Engineer: The target is a phosphoglycerate mutase family protein from Aerococcus.

Target sequence: MDLYLARHGQSVRNVDGQFYGRLDPHLTPLGQRQAQTLGQTLSGKRIDRLVTSRMQRTQETAQIIADSLKTENDFQAFPWTREADLNERDLGVWEGKTAQEIEAMDPKTWWEYIDQPFLTTPAEAESYFAFRDRVLKALFRVFSSASDGGSYFLLGHHGWLRLLVSRLLNLDVKYFDCHFTQGKIYRYAIDQTLFLNRLIEAIEEGDEKCQNMVEI

Starting binder sequence: MSKKEKKEKKRKEIRRLLKLFRILRNAPGMDLDEVLSKISEEDRDLLMRFFSVNPEAIEKIANGDKEALVELQDDMFSQLNVPSPDDFS

Predicted structure:
Amino acid sequence: MDLYLARHGQSVRNVDGQFYGRLDPHLTPLGQRQAQTLGQTLSGKRIDRLVTSRMQRTQETAQIIADSLKTENDFQAFPWTREADLNERDLGVWEGKTAQEIEAMDPKTWWEYIDQPFLTTPAEAESYFAFRDRVLKALFRVFSSASDGGSYFLLGHHGWLRLLVSRLLNLDVKYFDCHFTQGKIYRYAIDQTLFLNRLIEAIEEGDEKCQNMVEI
Amino acid sequence: MSKKEKKEKKRKEIRRLLKLFRILRNAPGMDLDEVLSKISEEDRDLLMRFFSVNPEAIEKIANGDKEALVELQDDMFSQLNVPSPDDFS
Repeated sequence: MDLYLARHGQSVRNVDGQFYGRLDPHLTPLGQRQAQTLGQTLSGKRIDRLVTSRMQRTQETAQIIADSLKTENDFQAFPWTREADLNERDLGVWEGKTAQEIEAMDPKTWWEYIDQPFLTTPAEAESYFAFRDRVLKALFRVFSSASDGGSYFLLGHHGWLRLLVSRLLNLDVKYFDCHFTQGKIYRYAIDQTLFLNRLIEAIEEGDEKCQNMVEI
Repeated sequence: MSKKEKKEKKRKEIRRLLKLFRILRNAPGMDLDEVLSKISEEDRDLLMRFFSVNPEAIEKIANGDKEALVELQDDMFSQLNVPSPDDFS
């Protein structure tokens, strides 16, 4: 199956250099143009399903892409699956703050996160493993009922796109070494059985890794 | 170099970057040459390593482009595997 991956377009909080996950800003004018560019890049490509989170910034991006494609002579509508469990990680007290503001307000948590990003949870935030678990289970729901050999457009957030690539699509790439430029599409081809087997394995190891990290 | 020494060196570099980007963000319309003359040689050398990879950023930042400044910060944090706003969204 073919997977086309993209981030939502730029938002106002990207321009201000603010951390955000649960906060759901609108797209900037540049973010809207990035979404139009995504639509142009998808022009003429077979897409059997669009998969998004339920966040406004992904919905706005997806709607602009859909509107761009509707103006084409050969446009065929595709199903749009919206998954709340594909929403970006809740960052708790870091929401709406710059790196400088976070380091000033809670330097201990900031430096612990830099040293151990998967084991450190900002106050009121979602733990990485809770985030990982809900994302993997959402991906399993989406792809366990899909037809083999399909073509899928996944429009999402940097946090879970990195998980998707590093754990499921290319095991040679580390999580933080995956980078997604807004306005760009990334294509992966993978056997569906292999993808689902990796996904099941990833779901089963999550609890075990959580316990091992706590004990260390 | 020990694991503890590598960690402390990385922390010092990140603190210098946070301080530097705070200065640059709080000096809108300031001449970049004037800012560069007021910072330490070590901080200037750190910036110049990044500008050698992204020379177009120099001119944009000198003209007060906030977005170019945020992009430079995100690029530098990414190279150090430090969480940046760009990691989440």

All structures and binding effects here are model predictions, not experimental findings.

The first trial gives the binder lysine in place of Arg11, phenylalanine in place of Val82 and tyrosine in place of Asp87. What happens?

Analyst: Predicted binding is sharply reduced, and no reliable pose emerges. In the starting design, Arg11 and Asp87 form salt bridges with the target's Asp115 and Arg162, while Val82 rests against its Trp110 and Ile114. Tyrosine cannot supply Asp87's charge, but any of these mutations could be responsible.

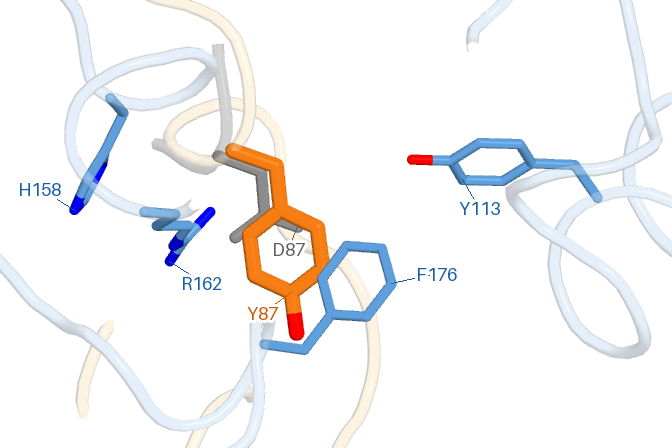
Tyrosine in place of Asp87 near the target's His158 and Arg162, with the old side chain gray, the new one orange and target residues blue. The close-ups each come from a single predicted structure, whose polar contacts are dashed; the discussion ignores those that don't recur across predictions.

Engineer: What about asparagine in place of Glu67 and glycine in place of Ser84?

Analyst: This ranks higher and becomes the best design so far. The shorter Asn67 gives up glutamate's hydrogen bond to the target's Gln10, and loop position 84 only grazes the target's Phe19 either way. Elsewhere, binder Arg15 gains a salt bridge to the target's Glu103, but the mutated residues' own contacts don't explain the gain.

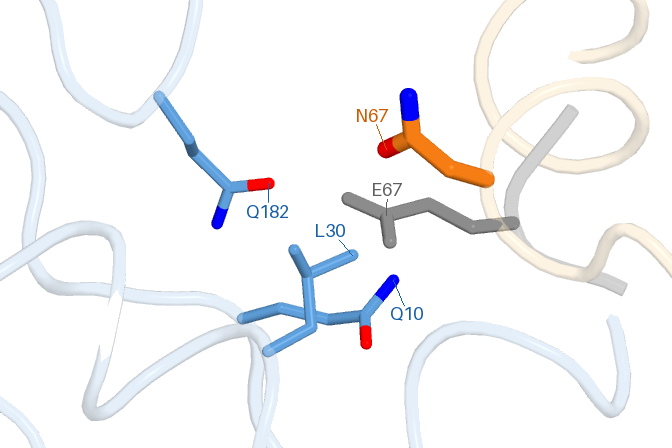
Asparagine in place of Glu67 near the target's Gln10, Leu30 and Gln182, with the old binder laid onto the new pose.

Engineer: And aspartate in place of Ser78, with threonine in place of Val82?

Analyst: It is predicted to bind worse, so both are dropped. Ser78 hydrogen-bonds to the target's Arg162 and touches its Phe176, whereas aspartate lies against its His179. Threonine keeps valine's contact with the target's Ile114 but loses Tyr113, perhaps because a hydroxyl suits that hydrophobic patch poorly.

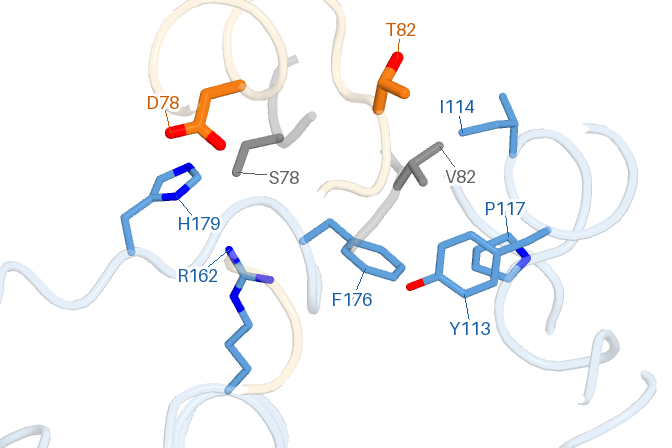
Threonine in place of Val82 and aspartate in place of Ser78, with the target's Tyr113, Ile114, Arg162 and His179.

Engineer: How do histidine in place of Arg15 and phenylalanine in place of Pro83 fare?

Analyst: Predicted binding is essentially unchanged, and neither is kept. Histidine turns the salt bridge with the target's Glu103 into a hydrogen bond. Phenylalanine reaches the target's Tyr175 but loses proline's backbone hydrogen bond to Tyr113, so gains and losses may cancel.

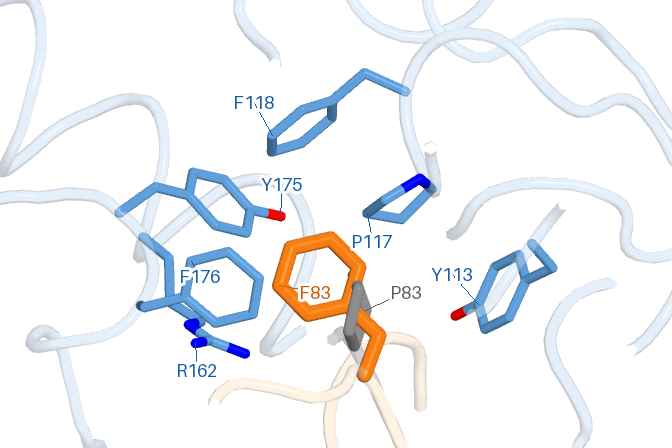
Phenylalanine in place of Pro83 among the target's Tyr113, Pro117, Phe118, Tyr175 and Phe176.

Engineer: Next is isoleucine in place of Arg11 and glutamine in place of Pro85.

Analyst: That scores far below the best design so far, with no dependable pose. Isoleucine cannot pair with the target's Asp115 as arginine does. Pro85 lies against the target's Gly17, Gln18 and Phe19, and its ring may hold the binder's tail in shape. Either loss could matter.

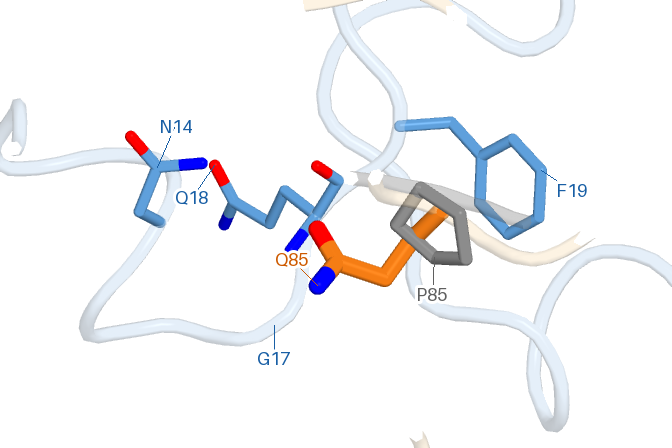
Glutamine in place of Pro85 beside the target's Gly17, Gln18 and Phe19.

Engineer: Suppose we take valine in place of Ile14, tyrosine in place of Val70 and arginine in place of Ser78?

Analyst: Predicted binding is improved, and all three carry forward. Though smaller, Val14 adds the target's Trp110 to its contacts with Trp111 and Ile114. Tyrosine extends position 70 from the target's Val15 to its Asn14 as well. Arg78 leaves the target's Arg162 and Phe176 for His179. Better packing is a plausible cause, though no single mutation can take the credit.

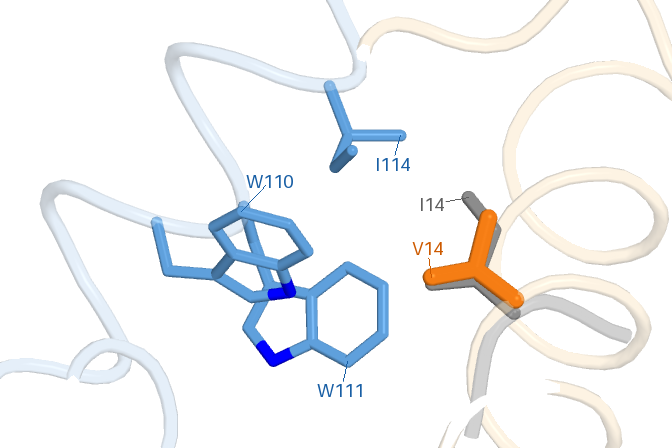
Valine in place of Ile14 against the target's Trp110, Trp111 and Ile114.

Engineer: What follows from lysine in place of Arg11, asparagine in place of Arg78 and glutamine in place of Phe88?

Analyst: The result is a poorer predicted binder and is set aside. Lysine loses the salt bridge to the target's Asp115 despite keeping the charge, while Asn78 still touches its His179. Phe88 fills a pocket that includes the target's Arg89, Leu91, Tyr128 and Phe131. Polar glutamine retains only Arg89, which probably contributes to the drop.

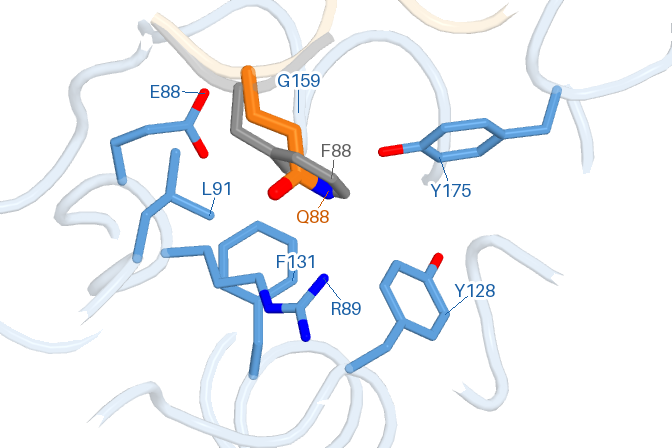
Glutamine in place of Phe88 near the target's Arg89, Leu91, Tyr128 and Phe131.

Engineer: And arginine in place of Phe88, with aspartate in place of Ser89?

Analyst: It ranks lower, and both are discarded. Arginine hydrogen-bonds to the target's Tyr175 but loses most of the ring's packing and brings positive charge near the target's Arg89. Aspartate turns serine's hydrogen bond with the target's Arg7 into a salt bridge, yet sits near its negative Glu88. Repulsion may outweigh the new bonds.

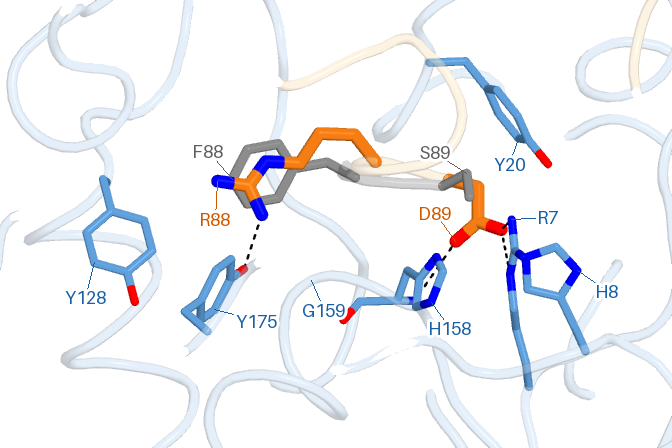
Aspartate in place of Ser89 and arginine in place of Phe88, with the target's Arg7, His8, Tyr20 and Tyr175.

Engineer: How about phenylalanine in place of Asn81, isoleucine in place of Pro85 and arginine in place of Phe88?

Analyst: Predicted binding is greatly reduced, with no trustworthy pose. Asn81 has little contact to lose, while Pro85 rests on the target's Gly17 and Phe19. Arg88 still allowed a pose in the previous trial, so I suspect the lost proline, though the bulky Phe81 may contribute.

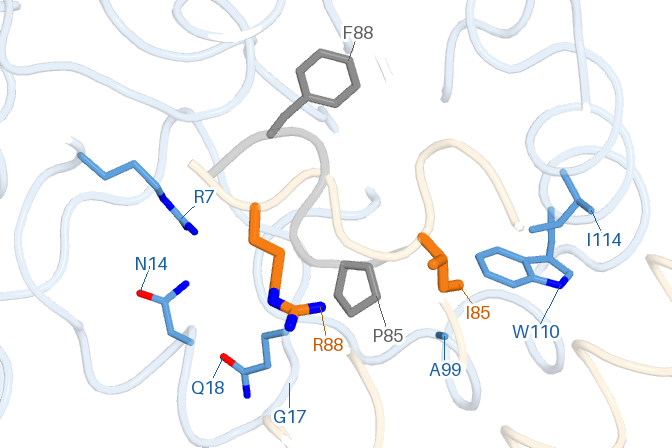
Arginine in place of Phe88 and isoleucine in place of Pro85, laid onto the earlier design's pose, with the target's Arg7, Gly17 and Trp110.

Engineer: What do glutamine in place of Leu18 and leucine in place of Phe88 do?

Analyst: Together they score below the best design so far. Gln18 trades leucine's packing on the target's Ala99, Gln100, Glu103 and Trp110 for a hydrogen bond to Glu103. Leu88 touches only the target's Phe19 and Leu91, suggesting that hydrophobicity alone doesn't replace the ring, although the mutations aren't separated.

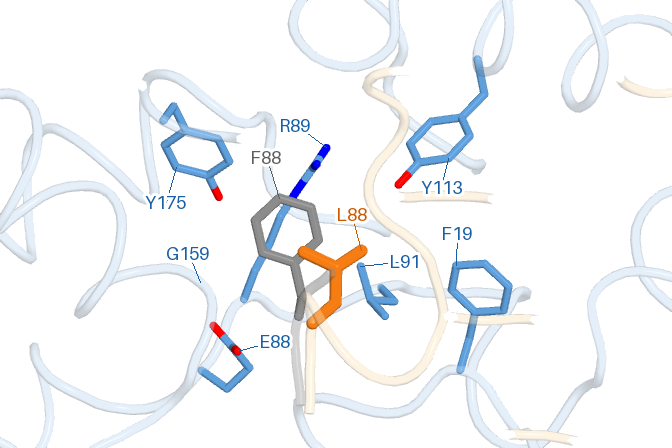
Leucine in place of Phe88 near the target's Phe19, Arg89 and Leu91.

Engineer: Now histidine in place of Arg11, serine in place of Asp86 and alanine in place of Ser89.

Analyst: This ranks about level and isn't adopted. Histidine keeps contact with the target's Trp111 and hydrogen-bonds to its Asp115. Ser86 loses the salt bridge to the target's Arg7, but both tail positions still bond to the target through their backbone, which may explain the tolerance.

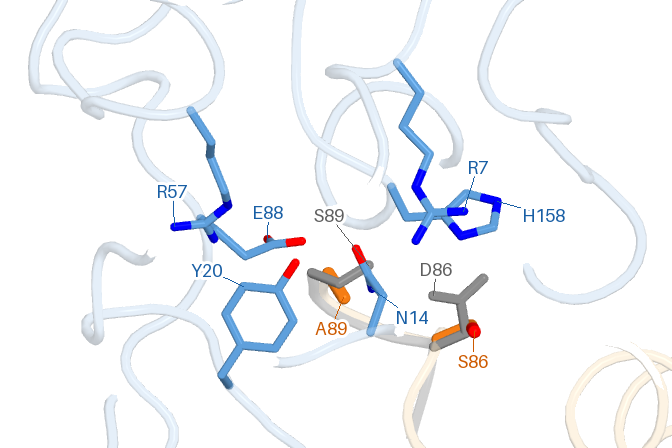
Alanine in place of Ser89 and serine in place of Asp86, with the target's Arg7, Tyr20, Glu88 and His158.

Engineer: And leucine in place of Phe21, with aspartate in place of Arg25?

Analyst: The pair is predicted to bind better, and both stay. Position 21 only brushes the target's Gln100 before and after. Asp25 hydrogen-bonds to Gln100, which arginine hardly reached. Nearby, binder Arg22 now bonds to Gln100's backbone and forms a salt bridge with the target's Glu103. This polar network may account for the gain.

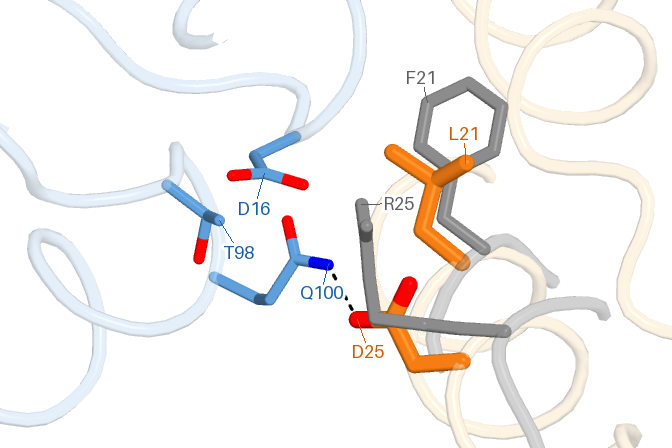
Aspartate in place of Arg25 and leucine in place of Phe21, near the target's Asp16, Thr98 and Gln100.

Engineer: What about lysine in place of Arg15, arginine in place of Gln73 and tyrosine in place of Phe88?

Analyst: Predicted binding is about the same, so none is retained. Lysine lies on the target's Trp111 as arginine did. Arg73 adds a hydrogen bond to the backbone of the target's Val15. Tyrosine preserves most of the pocket contacts and hydrogen-bonds to the target's Arg89, consistent with a preference for an aromatic ring.

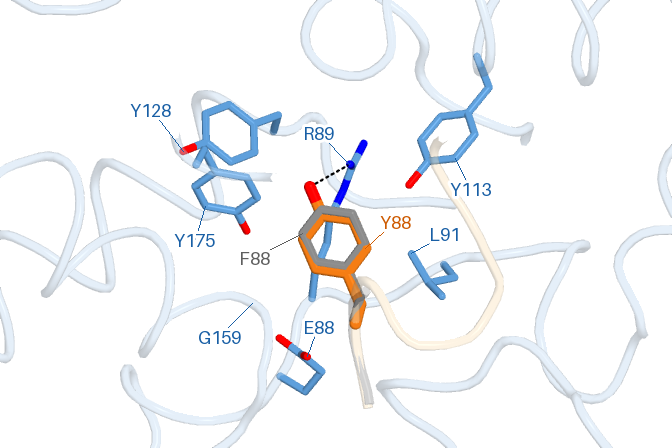
Tyrosine in place of Phe88 among the target's Glu88, Arg89, Leu91 and Gly159.

Engineer: Then tyrosine in place of Phe77, threonine in place of Pro83 and alanine in place of Pro85?

Analyst: That is a far poorer predicted binder, without a credible pose. Phe77 only skims the target's Ala99, but Pro83 nestles against its Tyr113, Ile114 and Pro117, and Pro85 against its Gly17 and Phe19. Removing both prolines may loosen the tail.

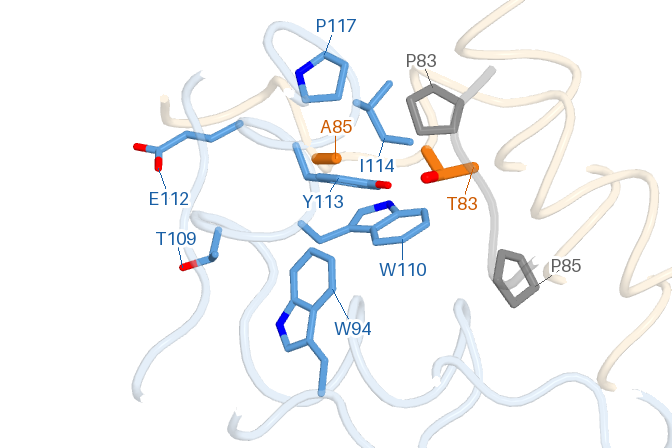
Threonine in place of Pro83 and alanine in place of Pro85, laid onto the earlier design's pose, with the target's Trp110, Tyr113, Ile114 and Pro117.

Engineer: And glutamate in place of Arg22, with arginine in place of Gln73?

Analyst: Predicted binding is practically unchanged, and neither is kept. Glutamate loses arginine's bonds to the target's Gln100 and Glu103, while Arg73 again reaches the backbone of its Val15. Either these offset each other or Arg22 matters less than its contacts suggest.

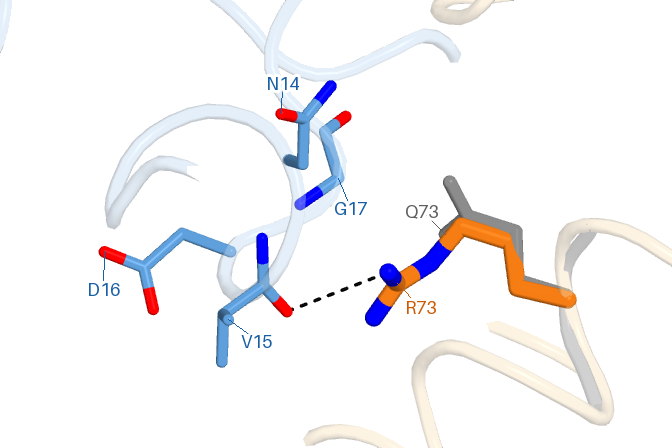
Arginine in place of Gln73 beside the target's Val15, Asp16 and Gly17.

Engineer: Which design is best overall?

Analyst: The one from the twelfth trial, which carries Val14, Leu21, Asp25, Asn67, Tyr70, Arg78 and Gly84. It ranks far above the start, with a confidently predicted interface.

Final binder sequence: MSKKEKKEKKRKEVRRLLKLLRILDNAPGMDLDEVLSKISEEDRDLLMRFFSVNPEAIEKIANGDKNALYELQDDMFRQLNVPGPDDFS

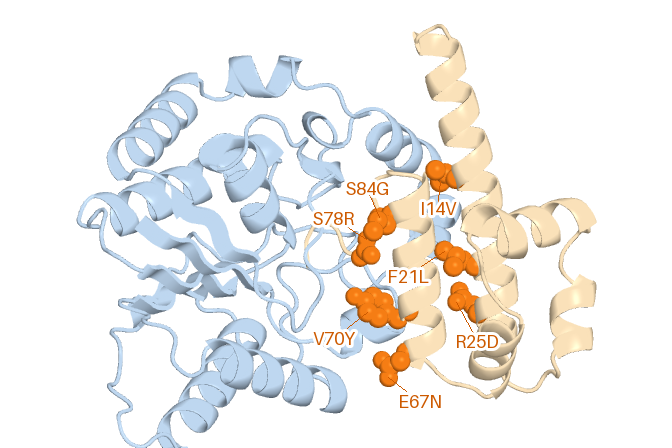
The final complex, with the target pale blue, the binder pale orange and side chains that differ from the start as orange spheres.

Engineer: What does this target want from a binder?

Analyst: In the binder's first helix, the predictions favor hydrophobic side chains at 14 and 18 against the target's tryptophan patch, arginine or histidine at 11 to reach its Asp115, and a polar partner at 25 for its Gln100. Tyrosine at 70, against the target's Asn14 and Val15, also belongs to the favored design.

In the tail, they favor an aromatic ring at 88, aspartate at 87 facing the target's Arg162, and room for backbone hydrogen bonds at 86 and 89. Avoid glutamine, arginine or leucine at 88, and keep Pro85, since every variant lacking it loses its pose. Mutations always came in groups, so each of these preferences is an inference.